User: The target is an SMP-30/Gluconolactonase/LRE-like region domain-containing protein from Exiguobacterium: MELHVETLFKMDGFSIIDADLSGDEVIVLVNQDDPVVNWNERTLRLPFHLSSPFIRLLDSETFLVVDVTHEGTPGNAWVIDGRGSILHSFHAGNAIGAVAVNDTGIWIGYADEGVFGEGISTEALVCFSRTGEVLQRYQSDFVRPPTIVDCELLKANQTGVWLCPSIWYDLIHVDSTGRLNKYKTPKLLHDSSALTVRGQVGYFVKDGLLYRWPFGKRERPHIVAKVSGNARGLAEDGRFHFIQIGDYEVSGVQLVNE

The starting nanobody is: QVQLVESGGGLVQAGGSLRLSCAASGSTVRKFLMGWYRQAPGKQRELVAVISNNGRTAYADSVEGRSTISSDNAKNTVYLQLSSLKPEDTAVYYCNAATMKPGRGTESSDYWGQGTQVTVSS

Co-folded model of the target and the binder:
């Protein structure tokens, strides 16, 4: 197993807040006194205050910004076009810990302060439409879902999501038909910072190391590479399996010779 | 400096009940997601139950319907009531206090007790 790492965006003088990759598209949110979006060759200034936002590509024409909490504004999630026009806004809940997008919708996972708090965040994982309509709720809409206390490690596939919450550390797949599968993770993978899944093999980033673990078998995880920086697993629709987000640089990571 | 002291463990017959107590000092239990974990011989430590400062709870699937976590803020104490005990409930039970996260990029802190042994005989 080899990692191929490709620098996709570089910037001097301003720190990167968050970024996303979809197909050949790169979008980057930068802290330039106000939030600034770099999307290919476009630069867009956002007219609102953000505390700890996420940015995600939705399609070739639009992107999503979600802020961790809602304080003093009518919403904390915005669908924005390439000219900077806000097409939709909605309240996505408080204590947001993860955001993933796929064909089903906008999936939002919540930190434990939200799960044990009030409102929609108590669902732990929610799928929203692009207009903010609730499509699925983890606690309410699934038949006897595994108990979770947070959802901060989230990776989309085409129509469903993989999650690995803290505390019980089950690897859980939620599909578009309302079915769940779970796999107990070994202690070595607990508190991983990033996840992707390829077939029946989980790839976990923990403490700068990439672990390979065939789940559903009696095999131990083992180290296959080093992964630096803030990484996140990407959807299975491009050549990159992880994004790496540094202070001044965004890279795609490709797993080669699996 | 938070200290947690468990009590209430012991030997109990299958089908019986037990109440574990966790007395906290150095801080109020209301600042934490309070929890009970257990570790059987040769197994990983696993969460049994948690309770938050607003009284919301969550339980492991293996004990749901047979356990109750509660707090007494005046005594700064958290309890775990176990009923319909089985031999597989035999473990050392640990109290845990953890700060909750308001979102991404936030760290939490954990404090642990020394544990209390529960043994369920058949």
């Amino acid at each position: 197993m080899e990692l191929h790492v490709e620098t996709l965006f570089k910037m001097d003088g301003f720190s990167i807040i968050d970024a996303d990759l979809s197909g050949d598209e790169v979008i980057v949110l930068v802290n330039q006194d106000d939030p600034v979006v770099n999307w290919n060759e476009r630069t867009l200034r956002l007219p609102f205050h953000l505390s700890s936002p996420f940015i995600r590509l939705l399609d070739s024409e639009t992107f999503l910004v979600v802020d961790v909490t809602h304080e003093g504004t009518p919403g904390n999630a915005w669908v924005i076009d390439g000219r900077g026009s806000i097409l939709h806004s909605f309240h996505a809940g408080n204590a947001i810990g993860a955001v993933a997008v796929n064909d089903t919708g906008i999936w939002i996972g919540y930190a434990d302060e939200g799960v044990f708090g009030e409102g929609i965040s108590t669902e732990a994982l929610v799928c929203f439409s692009r207009t903010g309509e609730v499509l699925q709720r983890y606690q309410s809409d699934f038949v006897r879902p595994p108990t979770i206390v947070d959802c901060e490690l989230l990776k989309a596939n085409q129509t469903g999501v993989w999650l690995c919450p803290s505390i019980w550390y089950d690897l859980i797949h939620v599909d578009s038909t309302g079915r769940l599968n779970k796999y107990k993770t070994p202690k070595l993978l607990h508190d991983s910072s990033a996840l992707t899944v390829r077939g029946q093999v989980g790839y976990f980033v923990k403490d700068g190391l990439l672990y390979r673990w065939p789940f559903g078998k009696r095999e131990r995880p083992h180290i296959v590479a080093k992964v630096s920086g803030n990484a996140r697993g990407l959807a299975e629709d491009g050549r990159f399996h992880f994004i790496q987000i540094g202070d001044y640089e965004v890279s795609g990571v490709q797993l080669v010779n699996e | 400096q938070v200290q947690l002291v468990e009590s209430g463990g012991g030997l109990v017959q299958a089908g019986g009940s037990l109440r574990l107590s966790c007395a906290a000092s150095g801080s109020t239990v209301r600042k934490f997601l309070m929890g009970w974990y257990r570790q059987a011989p040769g197994k990983q430590r696993e969460l049994v139950a948690v309770i938050s400062n607003n009284g919301r709870t969550a339980y492991a699937d293996s004990v749901e319907g047979r356990s109750t976590i509660s707090s007494d803020n005046a005594k700064n104490t958290v309890y775990l009531q176990l009923s319909s005990l089985k031999p597989e409930d035999t473990a050392v039970y640990y109290c845990n206090a953890a700060t909750m996260k308001p979102g991404r990029g936030t760290e939490s802190s954990d404090y642990w007790g020394q544990g209390t042994q529960v043994t369920v005989s058949s």

Where do they meet?

Reply: Numbering runs sequentially along each chain, without an antibody scheme. The binder's CDR2 and Leu33 surround target Phe116, and its framework meets target Ile167, Trp168, Lys182 and Lys187. CDR3 reaches the target's acidic Asp18, Asp112, Glu113 and Glu152. All structures and outcomes here are computed, with each effect judged by comparing modelled interfaces.

User: Would I regret ordering the binder replacements S52F and A58I?

Reply: Probably; predicted binding gets far worse. Both original residues rest against target Phe116. Phe52 keeps that contact and adds target Val149, but Ile58 shifts to target Thr147 and Trp168. Binder Val50 loses Phe116, and Leu47 and Ala60 lose interactions with Trp168. The added bulk seems to displace the binder.

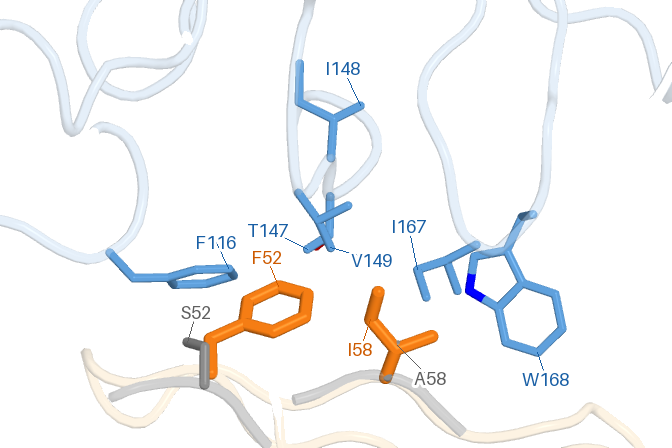
S52F and A58I near target Phe116 and Trp168, with the old binder overlaid on the new pose, old side chains gray, new ones orange and target residues blue. In every panel, a dashed line is a polar contact in that particular model; the text counts only contacts that most of the models share.

User: In which direction do R56I and Y59K push binding?

Reply: Downward, in the prediction. Ile56 still lies against target Phe116 but cannot make arginine's hydrogen bond to the target Gly117 backbone. Position 59 loses its backbone hydrogen bond to target Thr147, and the lysine only grazes target Trp168. Either loss could be responsible.

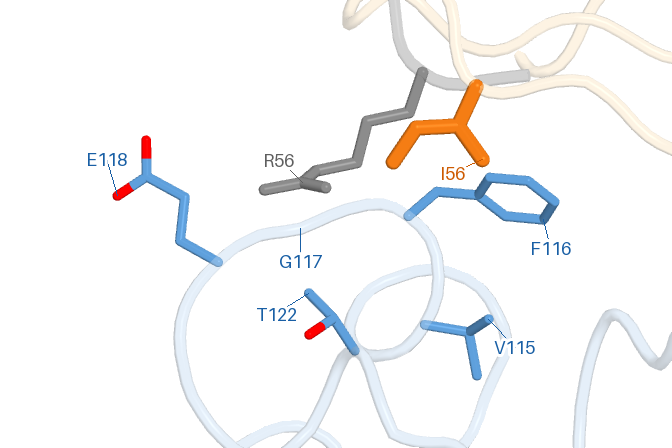
R56I beside target Phe116 and Gly117.

User: Is the K101R and P102K variant predicted to be the better binder?

Reply: Yes, predicted better, and it becomes the incumbent. Arg101 preserves lysine's backbone hydrogen bonds to target Asp112 and Glu113 and its salt bridge to target Glu152, against which it now also packs. Lys102 settles against Glu113, which proline only brushed. Both plausibly suit this acidic patch, though their contributions aren't separated.

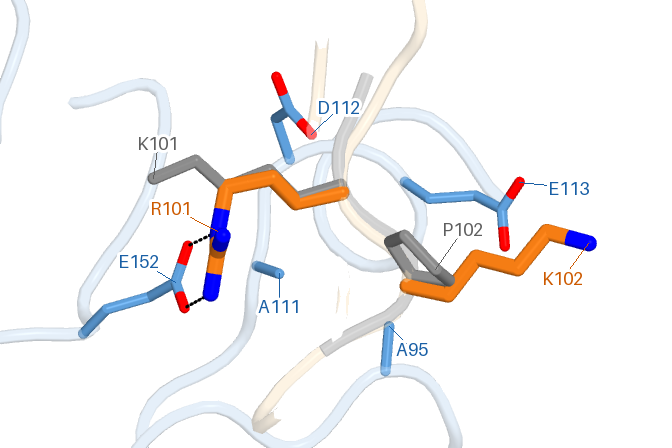
K101R and P102K near target Asp112, Glu113 and Glu152.

User: What do L33I and R104E do to binding?

Reply: They weaken predicted binding greatly. Leu33 touches target Phe116, while Arg104 forms a salt bridge with target Asp18, lies against target Phe54 and hydrogen-bonds to target Ser52, Pro53 and Ile96. The variant has no reliable placement, so its contacts are unknown. Repulsion between glutamate and Asp18 is a reasonable guess.

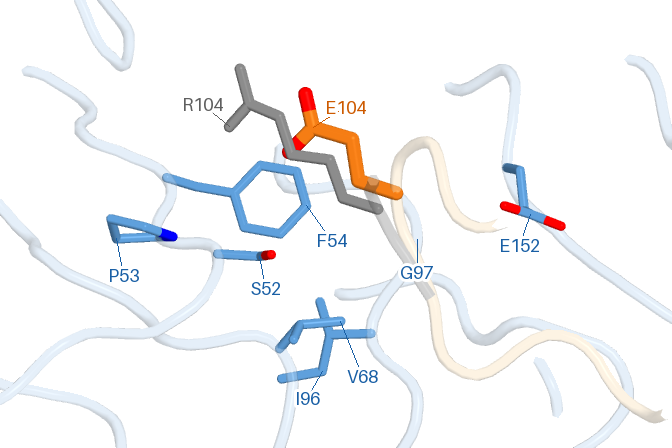
R104E near target Pro53, Phe54 and Ile96.

User: Are R56V and Y59R something I'd regret ordering?

Reply: Probably; modelled binding gets worse. The incumbent's Arg56 spans target Phe116 and Thr122, but valine reaches only Phe116. Binder Asn54 also loses its hydrogen bond to the Phe116 backbone. Position 59 makes only glancing contact either way, so the shorter reach at 56 is the likelier cause.

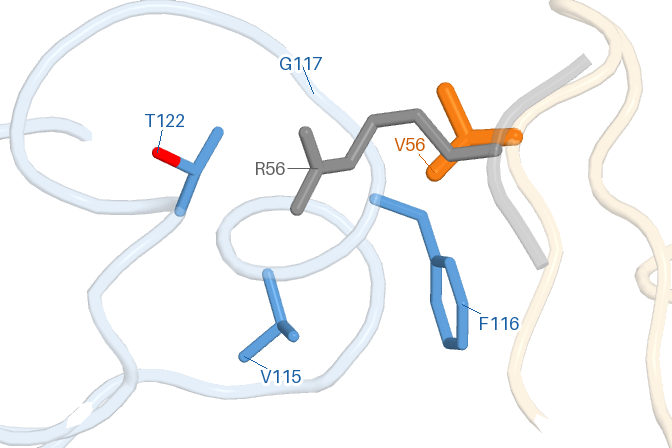
R56V beside target Phe116 and Thr122.

User: Which way do G103Y and R104L move binding?

Reply: Sharply downward, as predicted. Tyr103 packs against target Val68 and Thr69, where glycine made little contact, and binder Tyr59 regains its bond to target Thr147. But Leu104 contacts just target Gly97, giving up arginine's salt bridge and hydrogen bonds. Hydrophobic packing appears a poor substitute for that network.

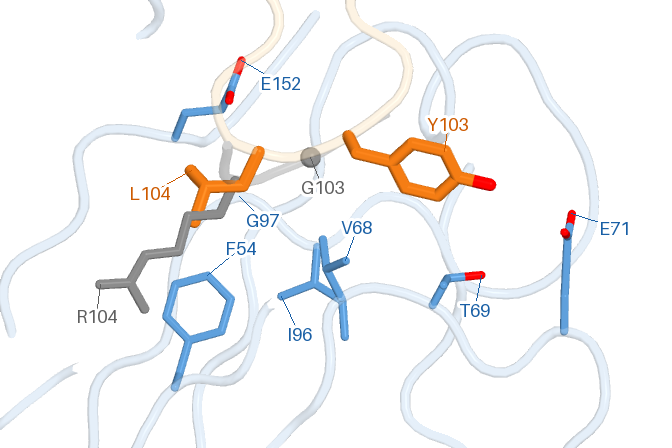
G103Y and R104L near target Val68, Thr69 and Gly97.

User: Is the variant with S52E and N54V predicted to bind better?

Reply: No, predicted far worse. Glu52 still meets target Phe116, but Val54 loses asparagine's hydrogen bond to that residue's backbone and finds no lasting contact. Binder Val50 and Ala58 also come away from Phe116. A larger, charged side chain may disturb the snug fit around the ring.

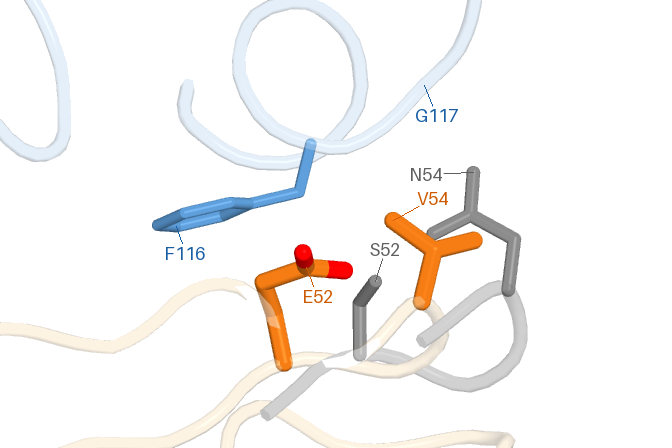
S52E and N54V beside target Phe116 and Gly117.

User: What effect do L33N and A58V have?

Reply: They weaken binding in the model. Both positions keep touching target Phe116, and Val58 adds target Val149, while binder Met100 loses its contact with Phe116. Polar asparagine may cover the ring less well than leucine, or valine may crowd it; this step can't distinguish the two.

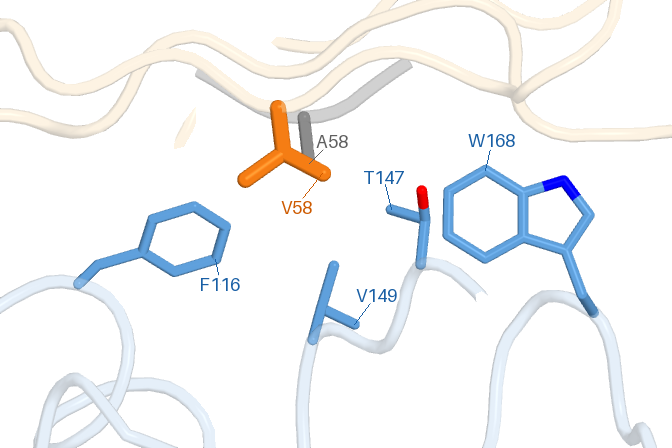
A58V near target Phe116 and Val149.

User: Would I regret ordering V29I with K102G?

Reply: Not really; predicted binding is about unchanged, and the incumbent stays. Position 29 has no consistent target contact with either residue. Gly102 gives up lysine's packing against target Glu113, which suggests that contact is dispensable.

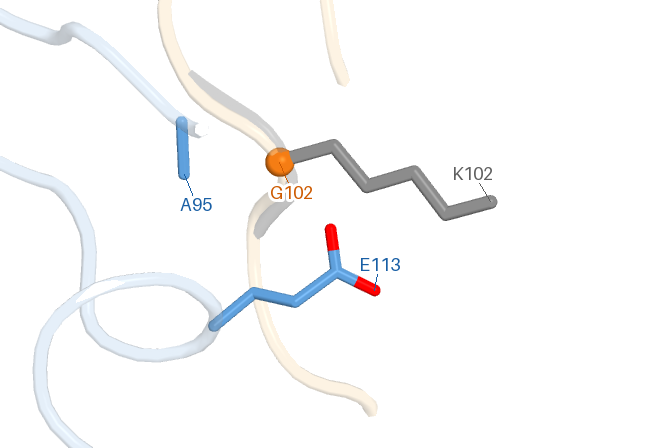
K102G near target Ala95 and Glu113.

User: In which direction do S52G and R101F push binding?

Reply: Steeply downward, according to the prediction. Gly52 hardly reaches target Phe116, where serine packed. Phe101 retains the backbone bonds to target Asp112 and Glu113 but loses the salt bridge and packing with target Glu152. Binder Arg104 also loses its bond to target Ile96. Both regions seem to loosen.

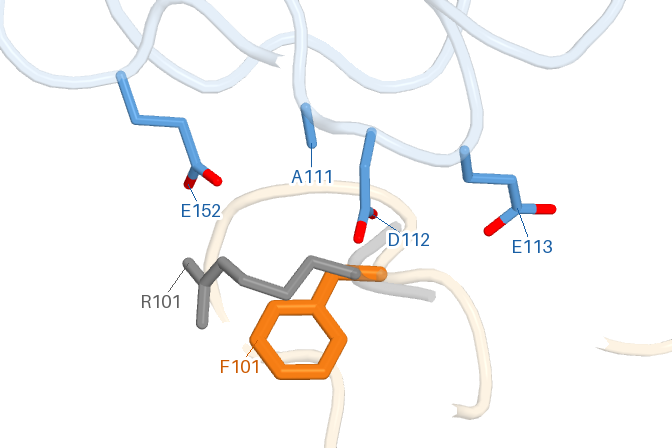
R101F near target Asp112, Glu113 and Glu152.

User: Is the S52M and R56W variant predicted to be the better binder?

Reply: No, predicted worse. Both new residues pack against target Phe116, but position 56 loses target Thr122. Binder Leu33 and Val50 leave Phe116, and binder Gln44 leaves target Lys187. The larger groups may reach the ring at their neighbors' expense.

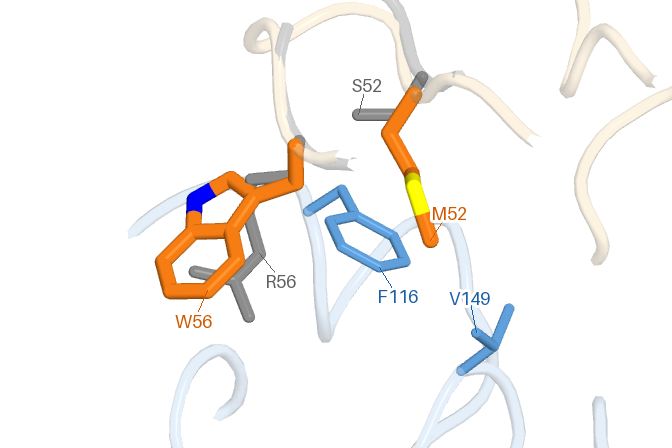
S52M and R56W near target Phe116 and Val149, with the old binder overlaid on the new pose.

User: What do R56W and K102M do to binding?

Reply: They greatly weaken predicted binding. Trp56 keeps target Phe116 but trades target Thr122 for Thr147. Binder Val50 and Ala58 lose Phe116, with Ala58 moving to target Trp168. Met102 keeps target Glu113 and adds target Ala95. Since position 102 appears to tolerate glycine, tryptophan is the stronger suspect.

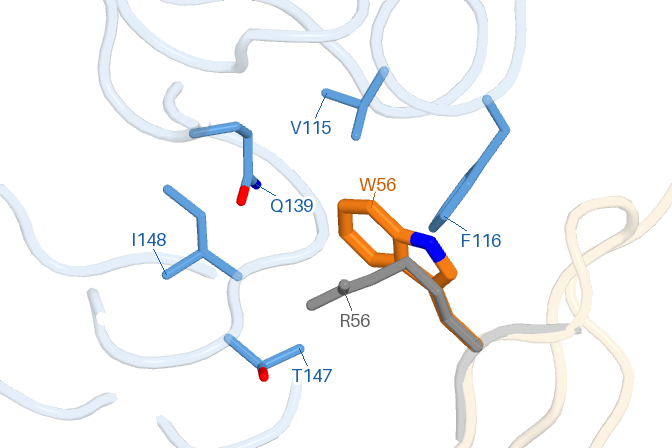
R56W near target Phe116 and Thr147, with the old binder overlaid on the new pose.

User: Are N54H and T57F an order I'd regret?

Reply: No, they improve predicted binding and give the new incumbent. His54 exchanges asparagine's hydrogen bond to the target Phe116 backbone for packing against target Gly117 and Glu118, and binder Ser52 now bonds to that backbone. Phe57, like threonine, only skims Phe116, and binder Met100 loses it. Broader coverage of this loop may explain the gain, but neither replacement is tested alone.

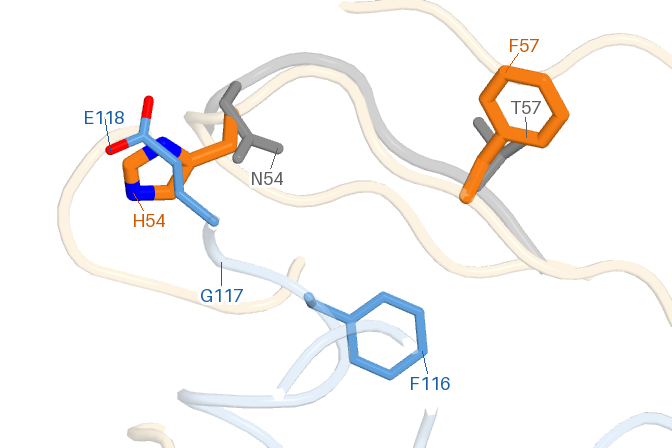
N54H and T57F beside target Phe116, Gly117 and Glu118.

User: Which way do V50I and M100G push binding?

Reply: Upward in the prediction, so this variant takes over as the incumbent. Ile50 packs against target Phe116 as valine did, while Gly100 largely gives up methionine's contacts with target Asp112 and Glu113. Binder Leu33 gains Asp112, and binder Gln44 and Leu47 gain hydrogen bonds to target His190 and Trp168 respectively, though binder Arg56 loses one to target Val115. Removing methionine may let the binder settle closer, or isoleucine may fill its space better.

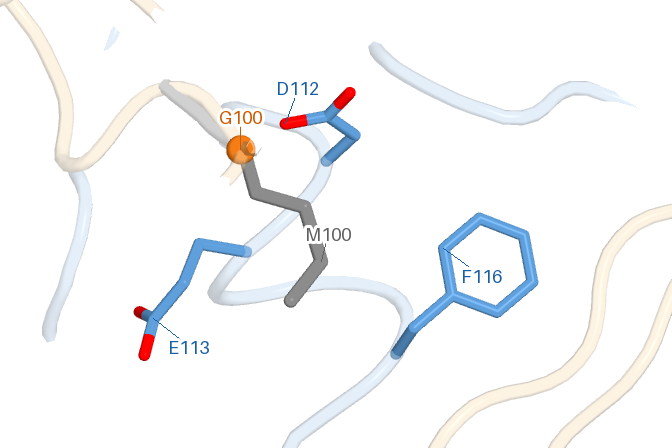
M100G near target Asp112, Glu113 and Phe116.

User: Is the L33R and R104E variant predicted to bind better?

Reply: No, predicted far worse. Leu33's packing against target Asp112 and Phe116 and Arg104's network around target Asp18 give way to a placement too uncertain to interpret. Both variants with Glu104 behave this way, which points to the charge reversal, although both also alter position 33.

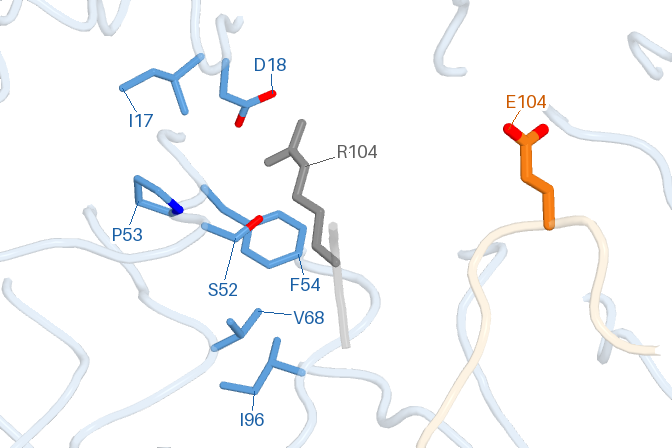
R104E near target Asp18, Phe54 and Ile96, with the variant overlaid on the earlier design's pose.

User: Which design comes out best overall?

Reply: The one carrying V50I, N54H, T57F, M100G, K101R and P102K. It is predicted to bind far better than the start, with a confidently modelled interface. Its sequence is: QVQLVESGGGLVQAGGSLRLSCAASGSTVRKFLMGWYRQAPGKQRELVAIISNHGRFAYADSVEGRSTISSDNAKNTVYLQLSSLKPEDTAVYYCNAATGRKGRGTESSDYWGQGTQVTVSS

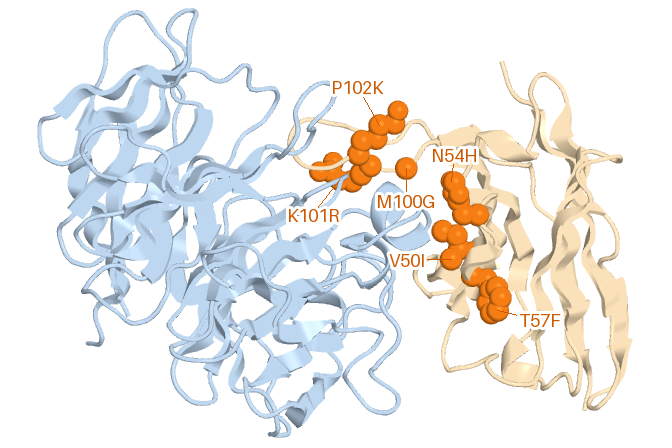
The whole final complex, with the target pale blue, the binder pale orange and side chains that differ from the start as orange spheres.

User: What does this target want from a binder?

Reply: The predictions favor a close fit around target Phe116: hydrophobic Leu33 and Ile50, small Ser52 and Ala58, and long Arg56, with His54 covering the adjoining loop. In CDR3 they favor arginines at 101 and 104, paired with target Glu152 and Asp18, while position 102 seems tolerant and Gly100 is accommodated. The framework contributes Leu47 and Ala60 against target Trp168, Asp61 paired with target Lys182, and Gln44 bonded to target His190.

They disfavor enlarging binder positions 52 or 58, removing the serine side chain at 52, putting hydrophobic residues in place of Arg56, and losing the positive charge at 101 or 104. Because every step changes two residues, these preferences for single positions remain inferences.